Client: The target is late endosomal/lysosomal adaptor and MAPK and MTOR activator 4, from Echinozoa: MSVPPHNLENVPDQLGYLVLNQEGAVLSSAGDLENDERTARILLNMVRLACKVRISEDKLDFFKRLSVIFDSFLYVATISNHRIYISKRKLMPKDPVQA

The starting design is a 90-residue minibinder: MSEKEYPISIDKDGNIKLALRKSSNNGKLVIQLVLTKKYSESDLEELYKVVRRNRKIFRLLMKEAVELEGGINEEEKEEMFEEFFRRLKR

Where do they meet?

Consultant: The binder's third strand pairs with the target strand running from Lys64 to Ile69. Its first helix lies across target helix residues, including Ile42, Met46 and Leu49, and reaches the loop around Val53 and Ile55. All structures and binding changes here are computed predictions, not measurements. Each trial mutates the incumbent, the best binder so far.

Client: The first trial is L35T+E67K+L68F. Binder Leu35 touches target Ile55 and Phe63, Glu67 forms a salt bridge with target Arg38, and Leu68 sits among target Thr39, Ile42, Leu43, Phe70 and Tyr75. Is that a predicted gain or loss?

Consultant: Seemingly neither. Thr35 keeps only target Ile55, Lys67 gives up the salt bridge but touches target Ile42, and Phe68 keeps leucine's partners. The starting design stays.

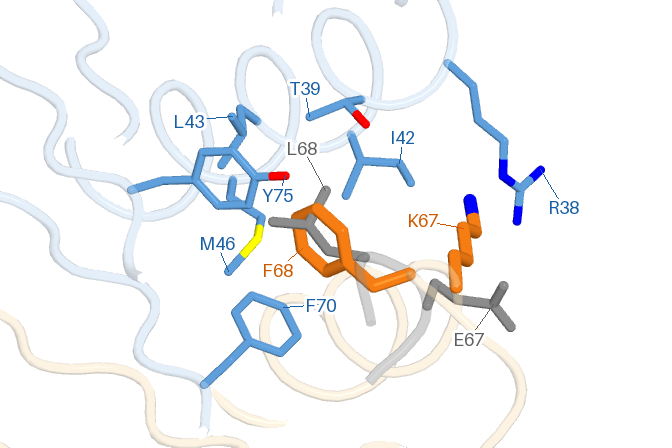
L68F and E67K near target Arg38, Ile42 and Phe70, with old side chains gray, new ones orange and target residues blue. Throughout, dashed lines are the polar contacts of just the one model drawn; some don't hold up in repeat predictions, and the text doesn't count them.

Client: In Q32R+V34F+E69Y, binder Gln32 pairs through its backbone with target Ser67, Val34 with target Lys64 and Arg65, and Glu69 touches target Phe70. Is stronger binding predicted?

Consultant: Yes, and this becomes the incumbent. The strand pairing holds, Arg32 adds packing on target Ile69, and Tyr69 lies against target Phe70 while hydrogen bonding to Asp71. An aromatic ring plausibly suits that spot better than a carboxylate, though no mutation is isolated.

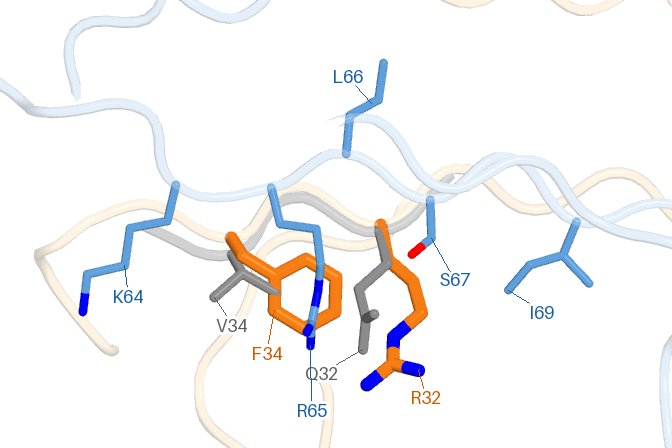
V34F and Q32R beside target Arg65, Ser67 and Ile69.

Client: Does L29M+R53Y+E67I strengthen modelled binding? Binder Leu29 touches target Phe70, Arg53 touches target Arg54 and Ser56, and Glu67 pairs with target Arg38.

Consultant: No, it gets much weaker. Tyr53 hydrogen bonds to target Arg54, but Met29 has no steady partner and Ile67 trades target Arg38 for Ile42. Losing grip in two places may outweigh the new bond.

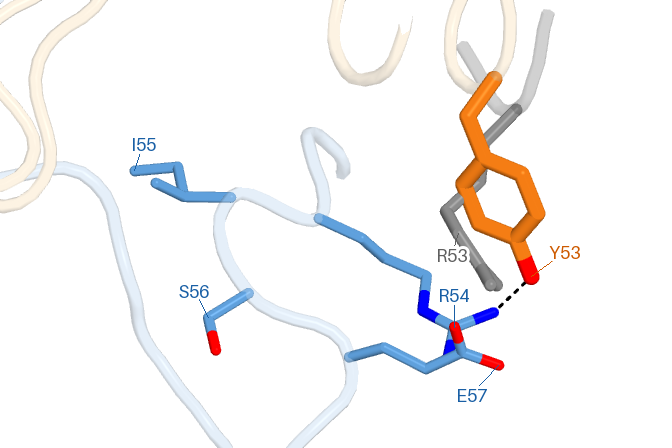
R53Y beside target Arg54, Ile55 and Ser56.

Client: What about F34V+N73T? Binder Phe34 pairs with the target strand and rests on its Arg65, while Asn73 has no steady contact. A predicted gain or loss?

Consultant: Seemingly a wash. Val34 keeps those contacts and Thr73 stays out of the interface. That suggests the earlier gain owes more to binder Arg32 or Tyr69 than to Phe34.

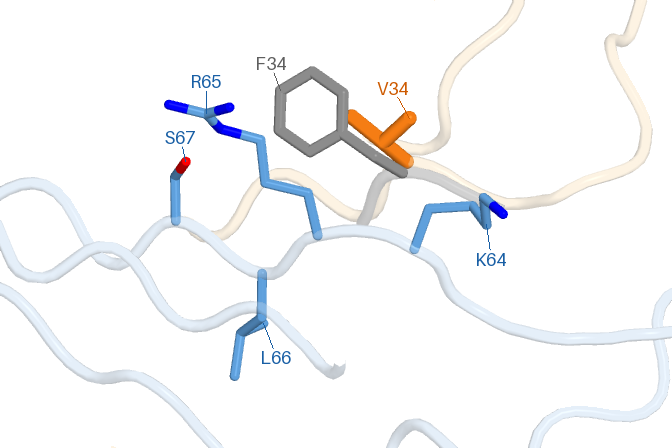
F34V beside target Lys64 and Arg65.

Client: In R32M+K37R+F58L, binder Arg32 rests on target Ile69, Lys37 on Ile55, and Phe58 grazes Val53. Is this predicted to bind more strongly?

Consultant: No, it appears weaker. Met32 keeps arginine's contacts and Leu58 settles on target Val53, but Arg37 leaves target Ile55, and binder Ile31 loses target Met46. These small losses may add up.

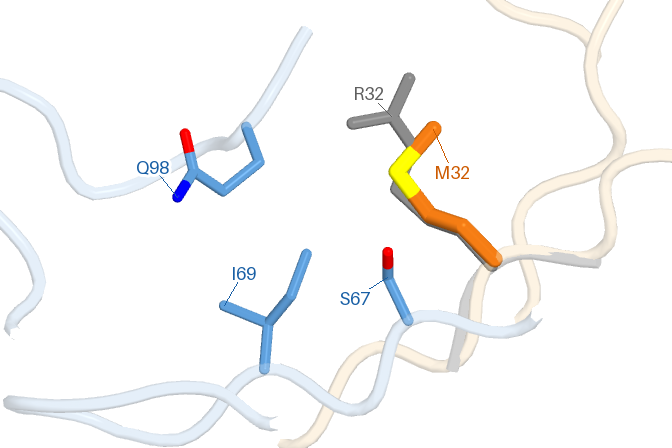
R32M near target Ser67 and Ile69.

Client: Does V30F+T36F strengthen predicted binding? Binder Val30 and Thr36 form backbone hydrogen bonds with target Ile69 and Phe62, respectively.

Consultant: No, it weakens greatly. Neither phenylalanine finds a steady contact, and binder Ile31 loses target Met46. Bulky rings at both ends of the paired strand probably keep it from seating.

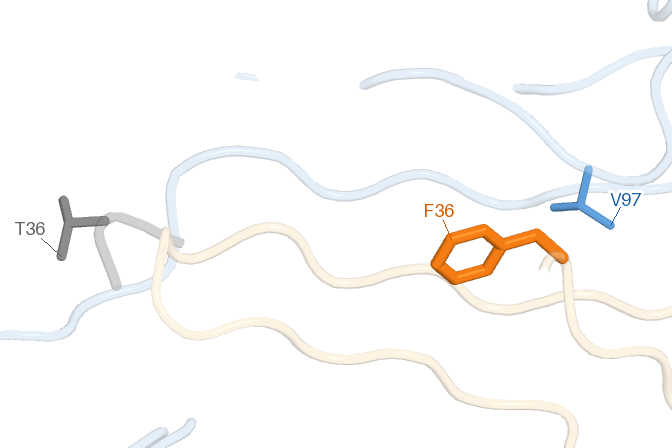
T36F near target Val97, with the old binder overlaid on the new pose.

Client: With K28R+L33P, binder Lys28 has a backbone bond to target Asp71, and Leu33 touches target Ala50 and Leu66. How do you read the prediction?

Consultant: As a loss. Both positions lose contact and the binder shifts, pairing its Gly14 with the target strand. Proline lacks a backbone NH and distorts strands, making it the likelier cause.

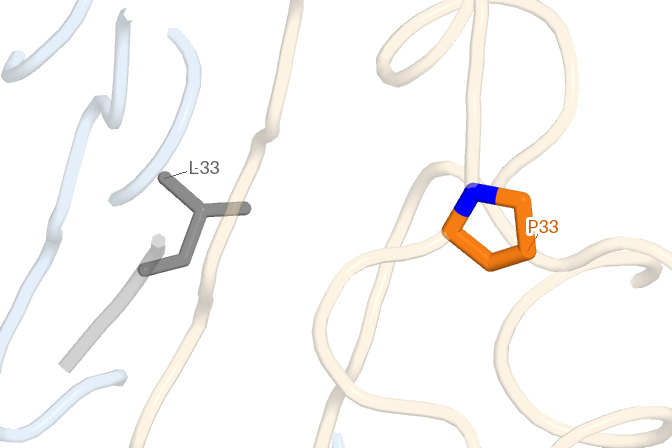
L33P with the old binder overlaid on the new pose, and no target residue close enough to draw.

Client: In F34V+L60E, binder Phe34 rests on target Arg65 and Leu60 on target Leu49. Is tighter binding expected?

Consultant: No, it appears comparable. Both contacts survive. Glutamate's methylene groups may cover enough of target Leu49 while its charge stays in solvent.

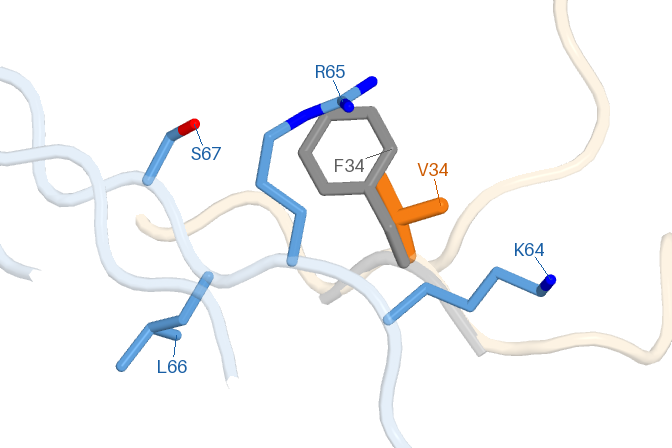
F34V along target Lys64 to Ser67.

Client: Does N54R+A65M strengthen computed binding? Binder Asn54 touches target Val53 and bonds to the backbone of target Arg54, while binder Ala65 touches only target Met46.

Consultant: Yes, and it becomes the incumbent. Binder Met65 reaches target Met46, Val68 and Phe70, probably filling hydrophobic space that alanine leaves open. Binder Arg54 has no steady contact, yet binder Leu35 and Thr36 engage more of the target loop from Leu60 to Phe62. Either mutation could contribute.

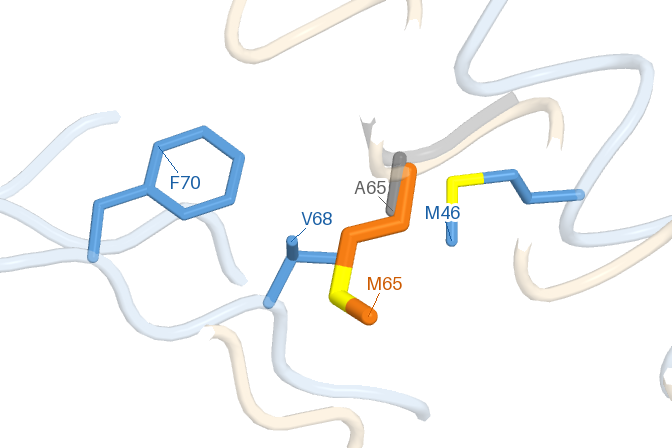
A65M among target Met46, Val68 and Phe70.

Client: Take L35T+R54N. Binder Leu35 now touches target Ile55, Asp61, Phe62 and Phe63, while binder Arg54 has no steady partner. Is a gain or a loss predicted?

Consultant: Seemingly a loss, with a different pose. Asn54 regains its old bond, but Thr35 loses contact. Threonine is tolerated in the first trial, so leucine may matter more in this incumbent, or the reversion itself may cost something.

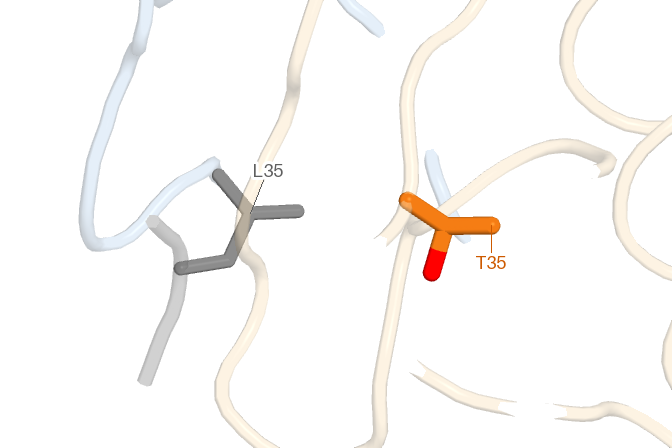
L35T with the old binder overlaid on the new pose, and no target residue within drawing range.

Client: For F34I+K37R, binder Phe34 lies on target Arg65, and Lys37 touches target Asp61 and bonds to it through the backbone. Is stronger binding predicted?

Consultant: No, it appears comparable. All those contacts persist, presumably because isoleucine suits a strand and arginine keeps a positive charge beside the aspartate.

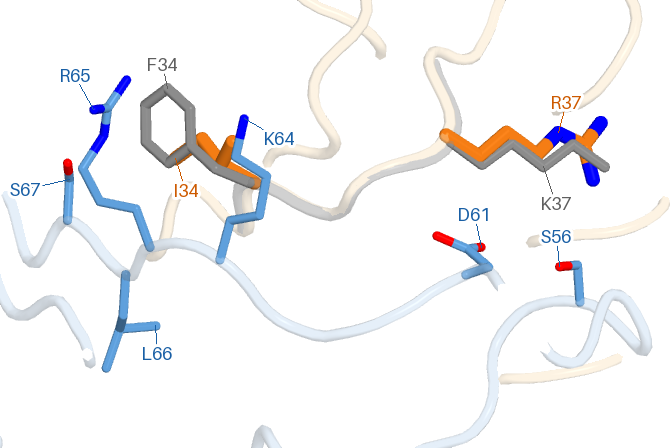
F34I and K37R near target Asp61, Lys64 and Arg65.

Client: Does F34V+R54N+L68F strengthen modelled binding? Binder Phe34 rests on target Arg65, Arg54 is free, and Leu68 occupies the pocket by target Ile42 and Phe70.

Consultant: No, it gets far weaker. Val34 and Phe68 keep their partners and Asn54 touches target Val53, but binder Ile16 loses target Ile55, and Leu35 and Thr36 each lose a contact with target Asp61. Both reversions of binder Arg54 accompany losses, so it may help indirectly.

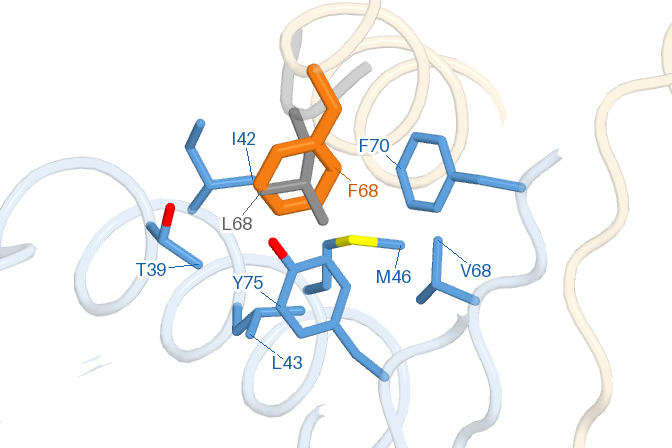
L68F among target Ile42, Leu43, Phe70 and Tyr75.

Client: In F34S+L61T, binder Phe34 touches target Arg65, and Leu61 covers target Met46 and Leu49. Which way does the prediction go?

Consultant: Toward a loss. Both replacements keep their partners, but binder Ile31, Ile57 and Phe58 lose target Met46, Lys52 and Val53, respectively. Smaller, polar side chains may loosen the surrounding packing.

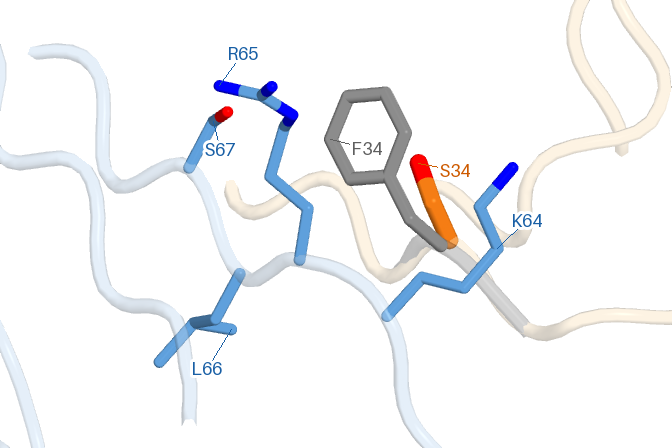
F34S beside target Lys64 and Arg65.

Client: Is I31V+F34V predicted to bind more strongly? Binder Ile31 touches target Met46, and Phe34 pairs with target Lys64 and Arg65.

Consultant: No, it appears far weaker. The pose shifts, Val31 loses contact and Val34 moves to target Ile69. Since F34V is tolerated in the previous incumbent, suspicion falls on shortening Ile31, even by one carbon.

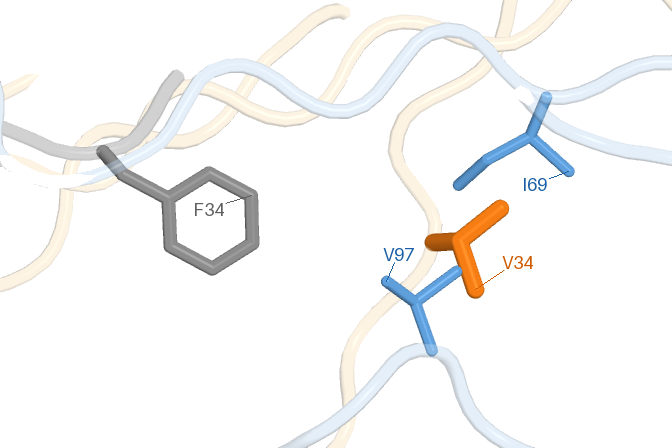
F34V near target Ile69 and Val97, with the old binder overlaid on the new pose.

Client: Does R32E+L68F strengthen predicted binding? Binder Arg32 pairs with target Ser67 and rests on Ile69, while Leu68 sits by target Ile42 and Phe70.

Consultant: No, it weakens greatly. Both positions keep their partners, though binder Glu67 loses its salt bridge to target Arg38. That bridge also goes in the first trial with no net cost, so the contacts don't explain a drop this large.

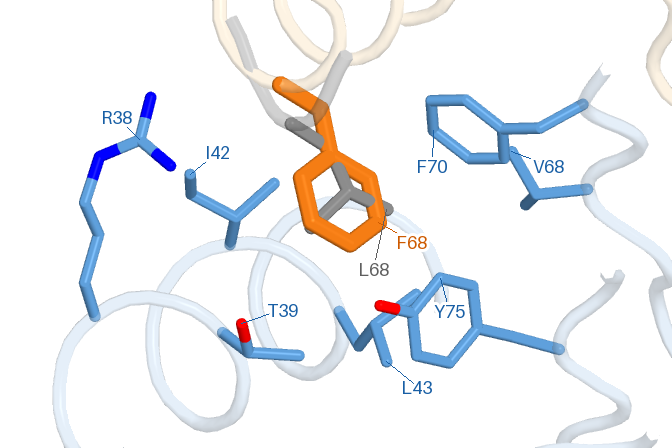
L68F near target Arg38, Ile42 and Phe70.

Client: R32E+T36S+L68F alters those same contacts, plus binder Thr36, which bonds to target Leu60, Asp61 and Phe62 and touches Lys64. Against the incumbent, is that a predicted gain or loss?

Consultant: Seemingly a loss, though a smaller one. Ser36 keeps most of the bonds but loses target Lys64, and the salt bridge again disappears. The shared pair of mutations probably drives the loss; why serine softens it is unclear.

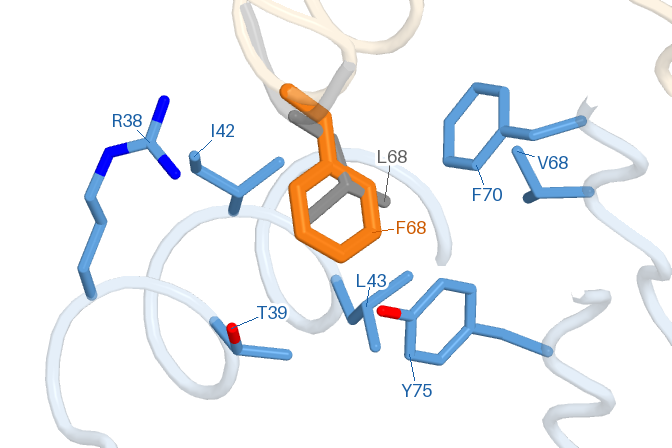
L68F among target Thr39, Ile42, Phe70 and Tyr75.

Client: In K28R+F34W, binder Lys28 only brushes target Ile69 and Asp71, and Phe34 lies on target Arg65. Is stronger binding expected?

Consultant: No, it appears comparable. Arg28 stays peripheral, and Trp34 spreads onto target Leu66 and Ser67 without evident benefit. Position 34 seems to contribute mainly through its backbone.

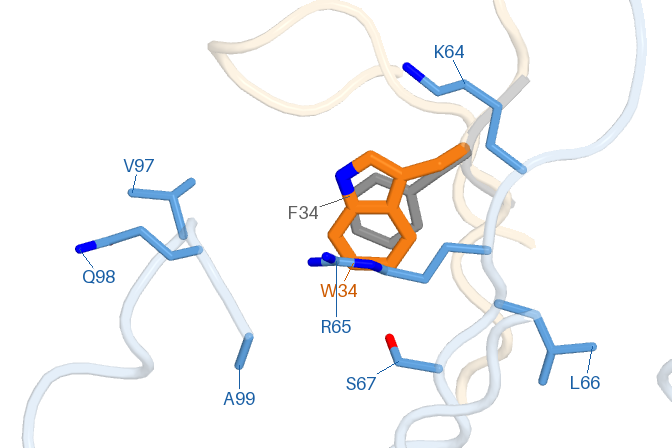
F34W beside target Arg65, Leu66 and Ser67.

Client: Does I31Y+R32H+T36R strengthen computed binding? Binder Ile31 touches target Met46, Arg32 pairs with target Ser67, and Thr36 grips the target loop around Asp61.

Consultant: No, it gets much weaker. The binder shifts, Tyr31 and His32 lose contact, and Arg36 merely grazes the target's tail. The larger residues at 31 and 36 may not fit the original strand pairing.

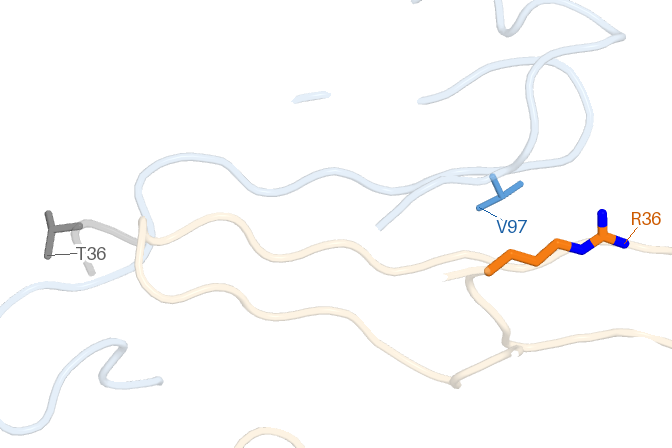
T36R near target Val97, with the old binder overlaid on the new pose.

Client: Which design is best overall?

Consultant: The one carrying Q32R+V34F+N54R+A65M+E69Y, predicted to bind far better than the start, with a confidently modelled interface: MSEKEYPISIDKDGNIKLALRKSSNNGKLVIRLFLTKKYSESDLEELYKVVRRRRKIFRLLMKEMVELYGGINEEEKEEMFEEFFRRLKR

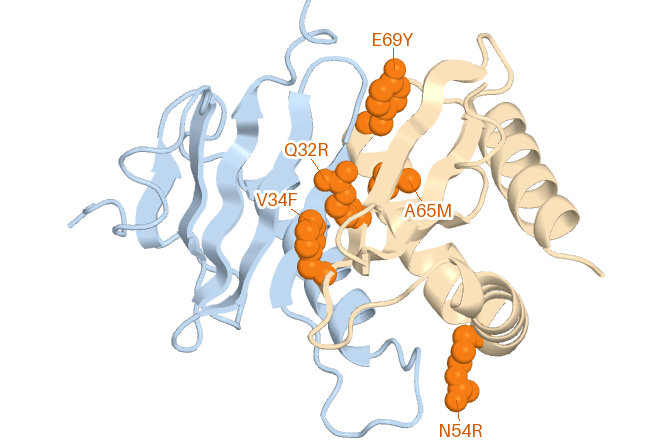
The final complex, with the target pale blue, the binder pale orange and side chains that differ from the start as orange spheres.

Client: So what does this target want from a binder?

Consultant: The predictions favor an intact binder strand, with positions 30, 32 and 34 pairing along target Lys64 to Ile69. They favor valine at 30 and arginine at 32, while 34 accepts hydrophobic residues from valine to tryptophan. Binder Leu35 and a small hydroxyl-bearing residue at 36, best threonine, hold the target loop around Asp61 and Phe62.

They also favor hydrophobic cover for target Met46, Leu49 and Phe70, supplied by binder Leu29, Ile31, Leu61, Met65, Leu68 and Tyr69. Binder Arg54 seems worth keeping despite having no steady contact, while positions 60 and 73 tolerate the changes tried.

They disfavor proline in the strand, bulky residues at 30 and 36, resizing Ile31, a small polar residue at 61, and Glu32 together with Phe68. Because every trial combines mutations, these preferences for single positions remain inferences.